A leucine on a β-strand of the target, the type II traffic warden ATPase from Betaproteobacteria, lies in the middle of this binding site. A 66-residue minibinder pairs its second strand with that strand and covers the leucine with side chains from both of its helices. The structures here are predicted, and every effect on binding is a computed estimate rather than a measurement.

Target sequence: MPPYLIGATVIGVLAQRLVRTLCPSCKQPDDSAAGREVLDEAIRPWKLNGEYRPCKPVGCLECRHTGYRGRAGLYELLELNDALQSSIHPHYDAGALRRQAVKQGLQPLRLAGAMKVAQGLTTIDEVLRATPRWET

Starting binder, the first working design: GIHFYMEEKEDEFTLAITGSSKKGKKIIKKVVRPLRKLIKKAEHGDVDQEELVKELKAYIKELKNQ

Modelled complex:
Amino acid sequence: MPPYLIGATVIGVLAQRLVRTLCPSCKQPDDSAAGREVLDEAIRPWKLNGEYRPCKPVGCLECRHTGYRGRAGLYELLELNDALQSSIHPHYDAGALRRQAVKQGLQPLRLAGAMKVAQGLTTIDEVLRATPRWET
Amino acid sequence: GIHFYMEEKEDEFTLAITGSSKKGKKIIKKVVRPLRKLIKKAEHGDVDQEELVKELKAYIKELKNQ
């Protein structure tokens, strides 16, 4: 049990992860259908809404040939109200708790990352590297 | 009271907020909800990454002084 759970009740948890952002000077549209499938599987059971315009890295002098320039933050802020706290017991399922939190508006880190991939701001590889898997 | 537990690594930042269960609604309203508004501004590009971390640390410092 993490130390901050001893003798107190968790009310909120903010997690931030940094991903590299694609170089705005040289990134190019990525029309690979396989990328969408990989991303959809990585964020299951959540789904992306809206336009899907991913980009891929290329590399130029401005990004020192990496294809990336700068970093962006992915955020997840878990709010544990009375309903979520009441579902915590000795045998609670952390995955079920997070799913219930999503119904109440939680945006998971991987979903936040996937949304930036859809906007062409970063890549699937960056999101998978930087964000945790949850287990089923 | 309200306690803040912070872990910062090169590409990661985690902040846990704890308190008594009977004060949970008050803590959510006074602490968690305003923090969410700050995060939303950062997601819209209103505050750069380093400035957001600085604002978070200042926000926590103000709350600890109450």
């Amino acid at each position: 049990m993490p130390p901050y759970l001893i003798g107190a009740t968790v009310i909120g948890v903010l997690a931030q992860r940094l991903v590299r952002t694609l170089c705005p000077s040289c990134k190019q549209p990525d029309d690979s259908a396989a990328g969408r499938e990989v991303l959809d599987e990585a964020i299951r059971p959540w789904k992306l809404n809206g336009e899907y315009r991913p980009c891929k890295p290329v590399g130029c002098l401005e990004c020192r040939h990496t294809g990336y320039r700068g970093r962006a933050g992915l955020y997840e802020l878990l709010e544990l109200n009375d309903a979520l706290q009441s579902s915590i017991h000795p045998h609670y399922d952390a995955g079920a708790l997070r799913r219930q939190a999503v119904k109440q508006g939680l945006q998971p880190l991987r979903l936040a990352g996937a949304m930036k991939v859809a906007q062409g701001l970063t890549t699937i590889d960056e999101v998978l590297r930087a964000t945790p898997r949850w287990e089923t | 009271g309200i306690h803040f537990y912070m872990e910062e690594k090169e590409d990661e930042f985690t902040l846990a907020i704890t308190g008594s269960s009977k004060k949970g609604k008050k803590i959510i309203k006074k602490v968690v909800r305003p923090l969410r508004k700050l995060i939303k501004k950062a997601e819209h590009g209103d505050v750069d990454q380093e400035e957001l971390v600085k604002e978070l640390k200042a926000y926590i410092k103000e709350l600890k002084n109450q």

## Candidate 1: I28L and I39H

Both changes fall in the binder's first helix, where Ile28 rests on target Ile11 and Glu79, and Ile39 on target Leu14 and Tyr75. The pair comes out far behind in the prediction. Leu28 has no stable contact, and binder Arg33 loses its salt bridge to target Glu79. His39 keeps the old partners and adds target Leu77, but may be too polar for them. Either change could be responsible.

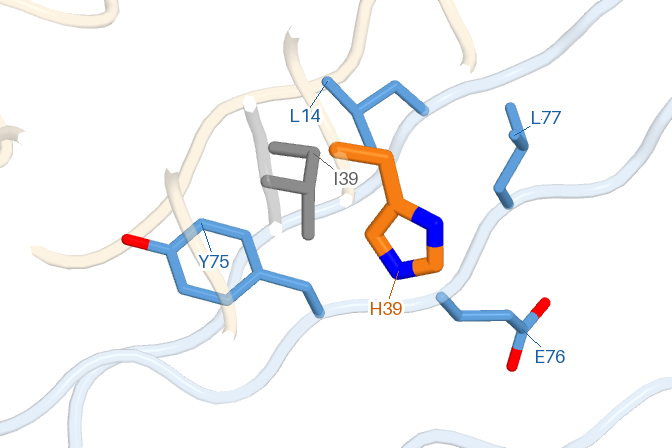
I39H beside target Leu14, Tyr75 and Leu77, with the old side chain gray, the new one orange and target residues blue. The close-ups each come from a single predicted structure, whose polar contacts are dashed; the text follows the consensus of the predictions, so the two can differ.

## Candidate 2: Q49R

Gln49, in the binder's second helix, hydrogen-bonds to target Gln16 and lies against target Leu18. With arginine, the design falls behind in the prediction. The bond survives but the Leu18 contact goes, suggesting that a long, charged side chain fits this corner poorly.

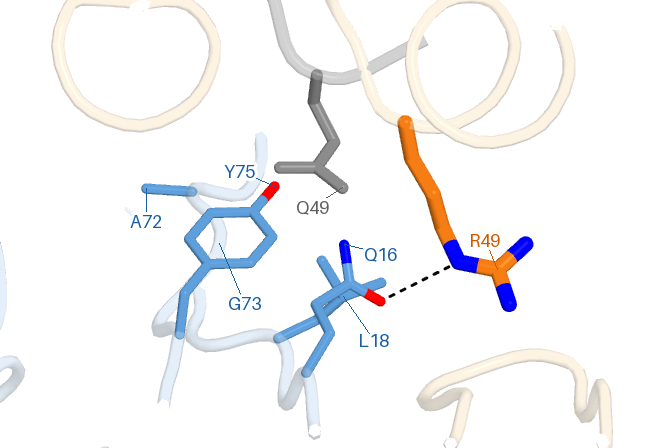
Q49R near target Gln16, Leu18 and Tyr75.

## Candidate 3: L35N

Leu35 reaches from the binder's first helix to target Leu14 and Leu77. The prediction puts asparagine far behind, and the binder can no longer be placed reliably. An amide between two leucines would probably shed water without finding hydrogen bonds in return.

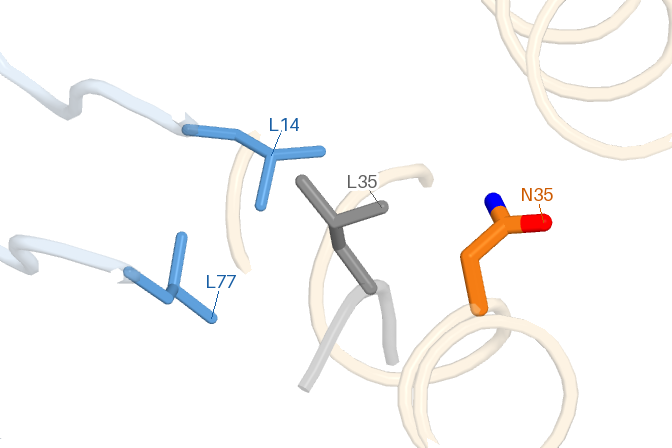
L35N with target Leu14 and Leu77.

## Candidate 4: S20M

Ser20, in a binder loop, only grazes target Thr9 and Ile11. Methionine comes out level in the prediction, so serine stays. Although a few contacts shift elsewhere, the longer side chain finds no lasting partner, which likely explains the tie.

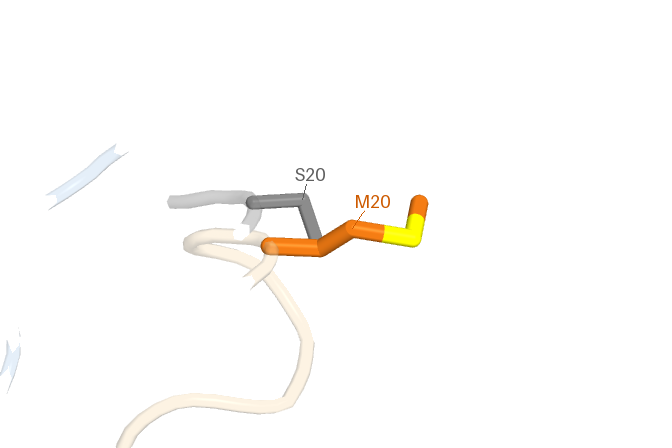
S20M, with no target residue close enough to be drawn.

## Candidate 5: Y5L and F13K

Tyr5, on the binder's first strand, touches target Tyr4. Phe13, on its second, covers target Leu14 and Gln16 and pairs with the Gln16 backbone. This candidate lands far behind in the prediction, with no dependable binding geometry. A charge beside Leu14 is a plausible cause, though the two changes are not separated here.

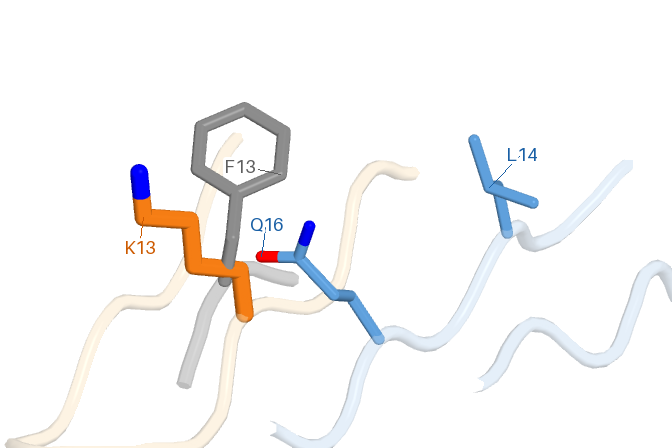
F13K beside target Leu14 and Gln16.

## Candidate 6: D11Q

The binder's loop residue Asp11 makes a backbone hydrogen bond to target Leu18 and a salt bridge to target Arg71. Glutamine ties in the prediction and is not kept. It hydrogen-bonds to Arg71 and, through backbone, to target Gln16, so a neutral polar group can apparently replace the charge.

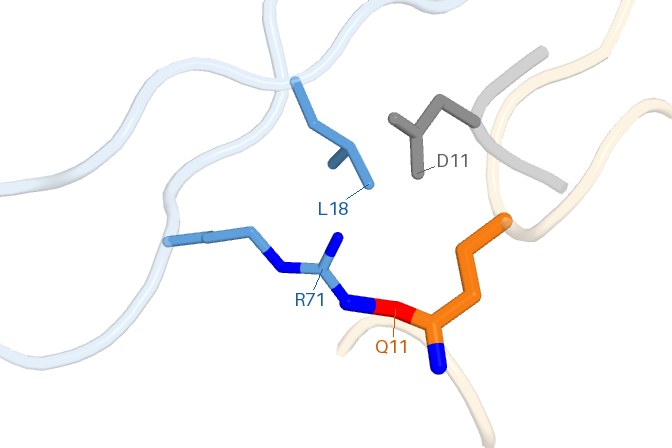
D11Q near target Leu18 and Arg71, with the old binder laid onto the new pose.

## Candidate 7: I28A

Binder Ile28, which spans target Ile11 and Glu79, now changes alone. Alanine comes out behind in the prediction. It reaches only Ile11, and although binder Lys25 and Lys29 also settle against that residue, the Arg33 salt bridge is lost. The helix seems to need more bulk here.

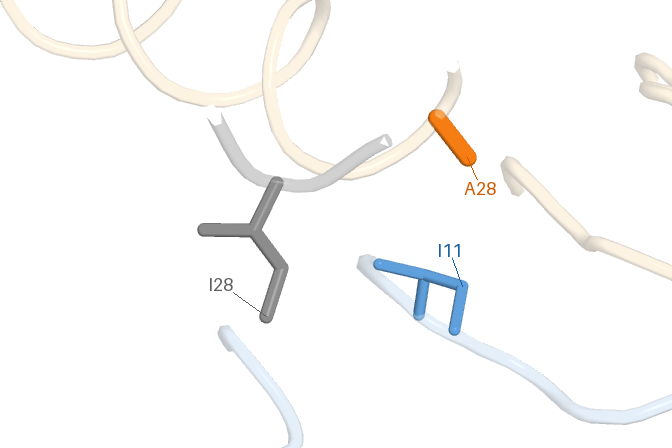
I28A against target Ile11, with the old binder laid onto the new pose.

## Candidate 8: I28T and I39L

The binder's Ile28, on target Ile11 and Glu79, changes together with its Ile39, on target Leu14 and Tyr75. In the prediction, the result trails far behind the working design. Both positions keep their partners and Leu39 adds target Leu77, but binder Arg33 again loses its salt bridge. Threonine's polarity or leucine's different branching may matter; the contacts do not fully explain so large a drop.

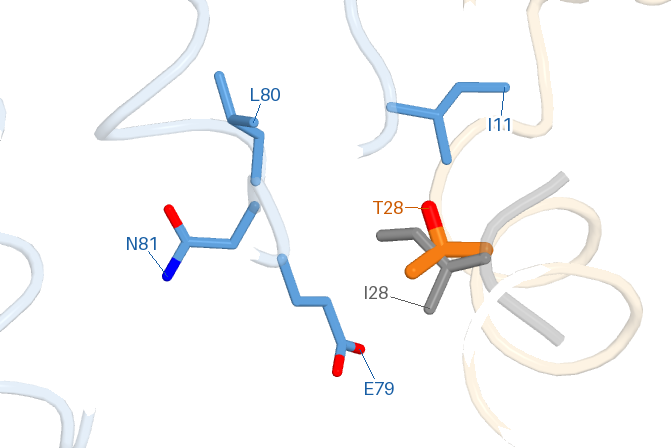
I28T among target Ile11, Glu79 and Leu80.

## Candidate 9: Q49P

Proline replaces binder Gln49, the neighbor of target Gln16 and Leu18. It comes out ahead in the prediction, and Q49P enters the working design. Pro49 keeps the Leu18 contact, has a backbone hydrogen bond with Gln16, and adds target Ala72 and Gly73. Its compact ring probably nestles against these small residues, and proline is generally well tolerated near the start of a helix.

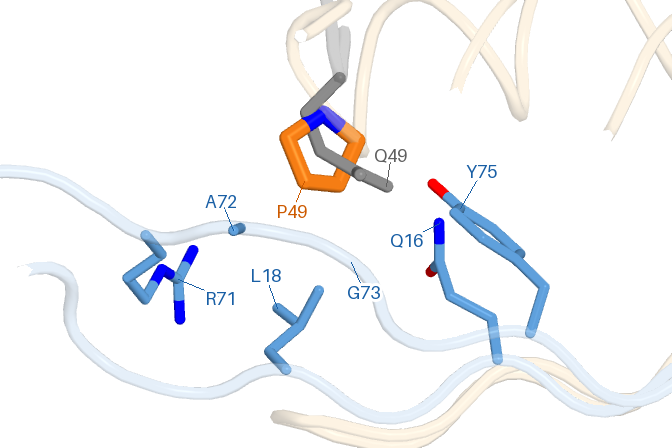
Q49P with target Gln16, Leu18, Ala72 and Gly73.

## Candidate 10: E12Q and L15P

On the binder's second strand, Glu12 lies against target Arg17 and Leu15 pairs with the backbone of target Leu14. Together the changes come out far behind in the prediction, leaving the binder's placement uncertain. Proline is the likelier cause, since it lacks the backbone NH used in strand pairing, but the lost charge could contribute.

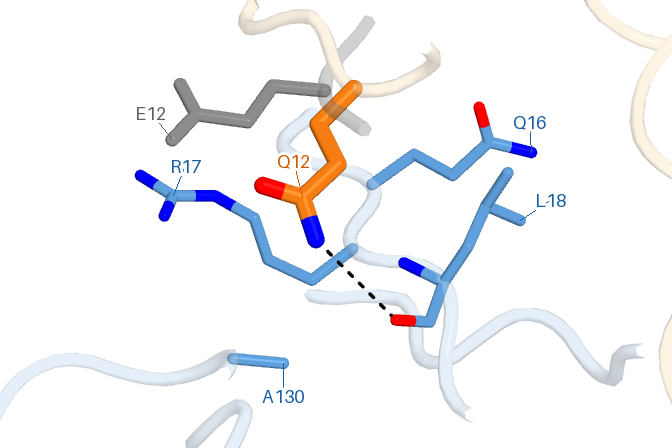
E12Q near target Gln16, Arg17 and Leu18.

## Candidate 11: L15F and G24S

Binder Leu15 meets target Leu14 through the backbone, while Gly24, in the binder's first helix, scarcely reaches target Ile11. The prediction places this pair ahead, and both changes join Q49P in the working design. Phe15 keeps the backbone bond and also leans on Leu14, and Ser24 sits against Ile11. Fuller cover of these two hydrophobic residues may explain the gain, though neither change can be credited alone.

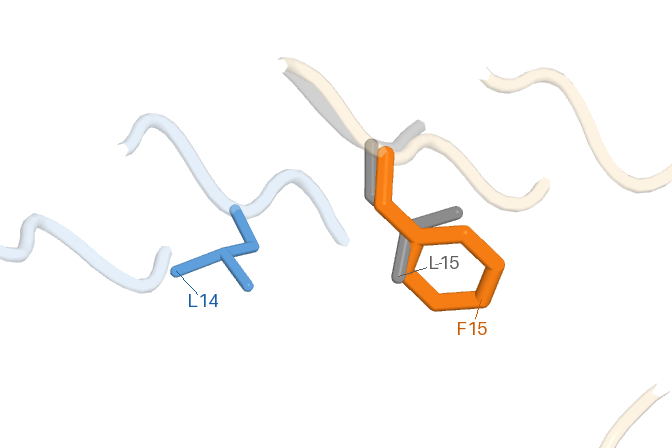
L15F beside target Leu14.

## Candidate 12: S24D

The binder's new Ser24, resting on target Ile11, becomes aspartate. The design drops far behind in the prediction. Asp24 holds no consistent contact, probably because a carboxylate is costly to bury against isoleucine.

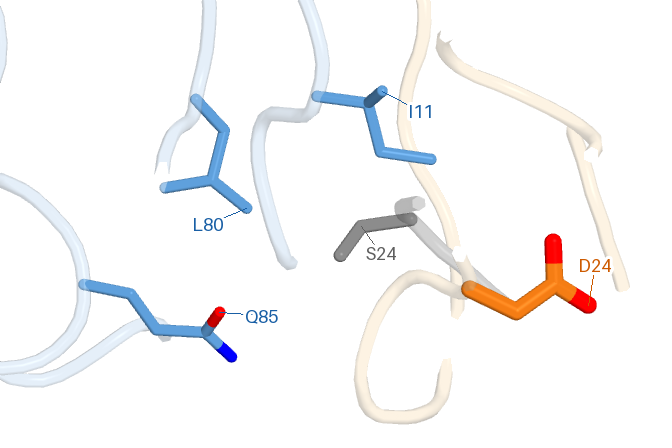
S24D near target Ile11, Leu80 and Gln85.

## Candidate 13: R33L and E43T

In the binder's first helix, Arg33 forms the salt bridge to target Glu79, while Glu43 only brushes target Tyr75, Gln107 and Lys116. This candidate comes out far behind in the prediction. Thr43 gains a backbone hydrogen bond with Lys116, but Leu33 has no stable partner, and binder Ser24 and Ile28 lose contacts too. Removing the bridge may loosen that stretch of helix, although a cost from E43T cannot be excluded.

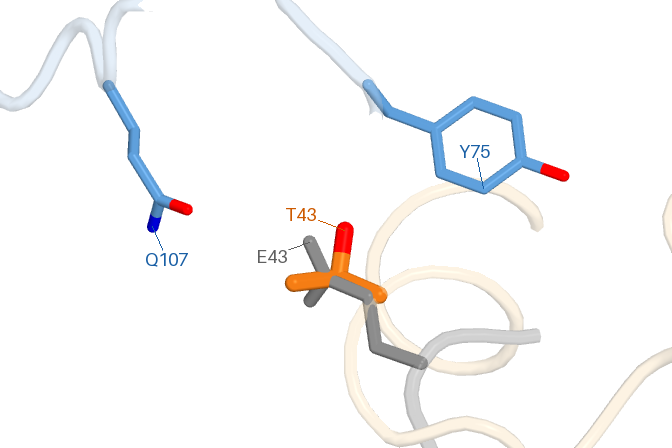
E43T with target Tyr75 and Gln107.

## Candidate 14: Y5K

Binder Tyr5 lies against target Tyr4. Lysine comes out neither ahead nor behind in the prediction, and tyrosine stays. Lys5 makes no persistent contact, so the aromatic pairing appears dispensable. That points toward F13K as the main problem in candidate 5.

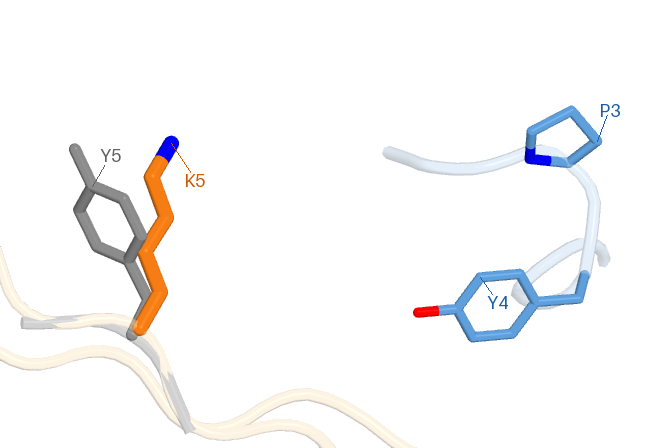
Y5K near target Pro3 and Tyr4.

## Candidate 15: A16Y

Ala16, on the binder's second strand, also touches target Tyr4. Tyrosine here ends up behind in the prediction. It reaches target Met1, Pro2, Leu5 and Val13, but binder Ile17 no longer packs against target Ile11, and binder Lys25 loses a salt bridge to target Asp82. The large ring may gain its contacts by disturbing the fit elsewhere.

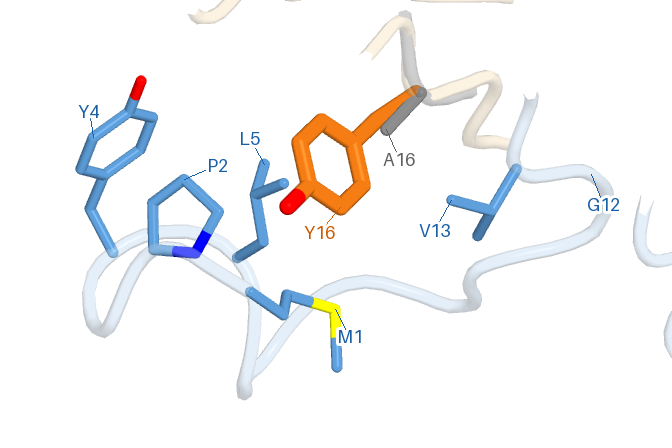
A16Y among target Met1, Pro2, Tyr4, Leu5 and Val13.

## Candidate 16: I28V

In the working design, Ile28 contacts target Ile11, Glu79 and Leu80. Valine draws level in the prediction and is not adopted. It retains only the Glu79 contact, so contacts alone do not explain the tie. Unlike alanine, it preserves a β-branched hydrophobic shape, which may be enough to seat the helix.

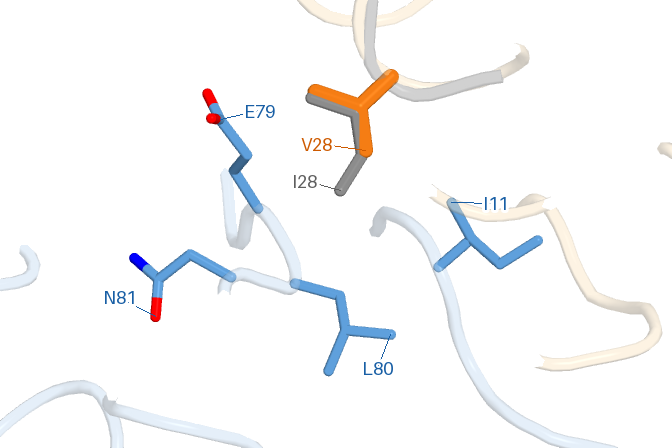
I28V beside target Ile11, Glu79 and Leu80.

## Candidate 17: F15A and S21A

Binder Phe15 covers target Leu14 and pairs with its backbone, while Ser21, in the binder's first helix, skims target Thr9 and Gln85. The two alanines come out far behind in the prediction. Ala21 sits much as serine did, whereas Ala15 keeps only the backbone bond. Lost packing on Leu14 is the likelier explanation, though it is not tested alone.

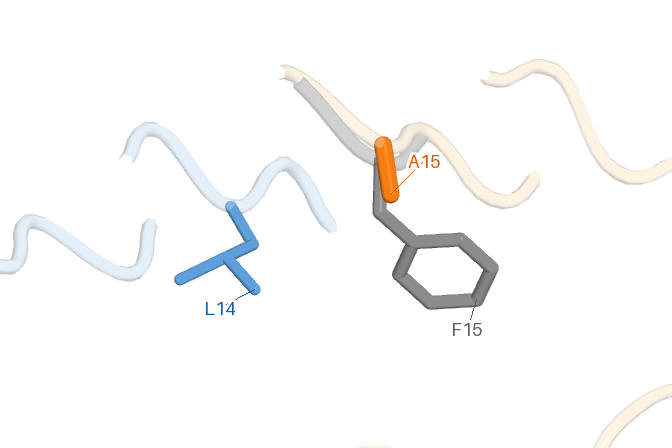
F15A with target Leu14.

## Candidate 18: P49E and L52V

In the binder's second helix, Pro49 meets target Gln16, Leu18 and Ala72, and Leu52 rests on target Tyr75. The prediction leaves this pair behind. Glu49 touches the same residues and hydrogen-bonds to the backbone of target Gly73, and Val52 still reaches Tyr75. The contacts offer no clear cause; proline's rigidity or leucine's bulk may be missed.

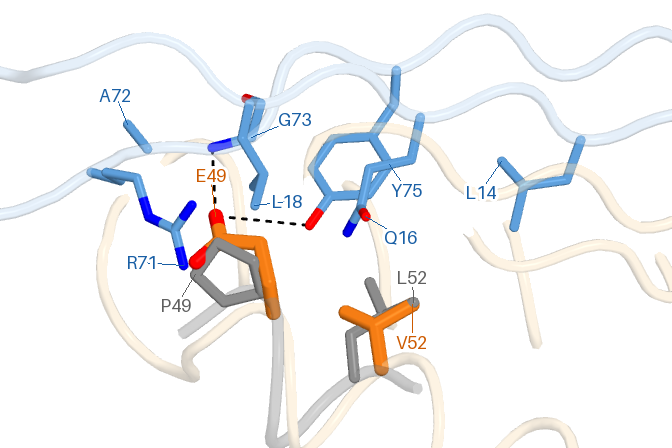
P49E and L52V near target Gln16, Leu18, Ala72, Gly73 and Tyr75.

## Candidate 19: Y5F

This change removes the hydroxyl from binder Tyr5, next to target Tyr4. The candidate comes out about even in the prediction and is not carried forward. Phe5 touches target Pro3 as well as Tyr4, and the tie again suggests a tolerant position.

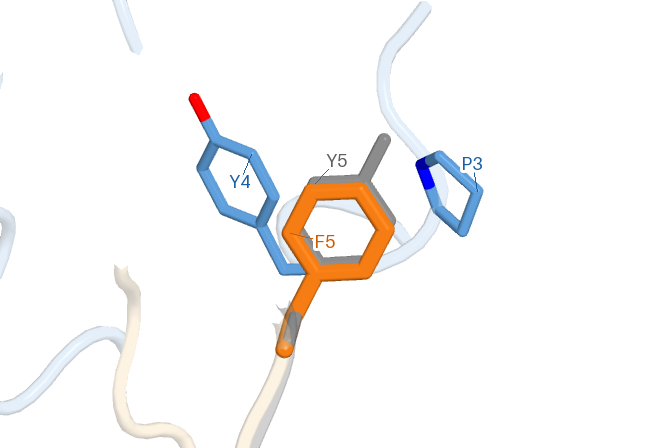
Y5F beside target Pro3 and Tyr4.

## The resulting design

The best design is candidate 11, which carries L15F, G24S and Q49P. It comes out far ahead of the start in the prediction, with a confidently modelled interface.

Final sequence: GIHFYMEEKEDEFTFAITGSSKKSKKIIKKVVRPLRKLIKKAEHGDVDPEELVKELKAYIKELKNQ

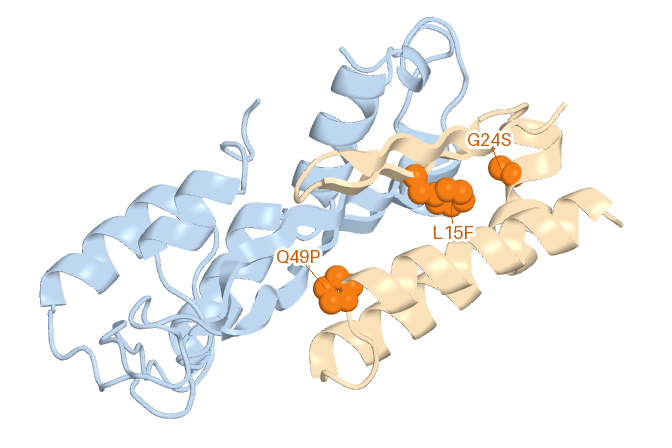
The final complex, with the target pale blue, the binder pale orange and the side chains changed by L15F, G24S and Q49P as orange spheres.

The predictions favor a binder whose backbone, from position 11 to 19, pairs along the target from Leu18 to Thr9. Around target Leu14, Tyr75 and Leu77 they favor substantial hydrophobic side chains, supplied here by binder Phe15, Leu35, Ile39 and Leu52, with Phe13 alongside. Near target Ile11 they prefer a small neutral residue at binder position 24 and isoleucine or valine at 28. The favored design also keeps Arg33 and Arg36 paired with target Glu79, and sets a compact proline at 49 against target Leu18 and Ala72.

Binder positions 5, 11 and 20 tolerate the single changes tried. The predictions argue against polar or charged groups on the hydrophobic patch, proline within the pairing strand, a bulky ring at 16, an acid at 24 and long charged side chains at 49. New contacts alone are a poor guide to predicted binding, so check what each change displaces.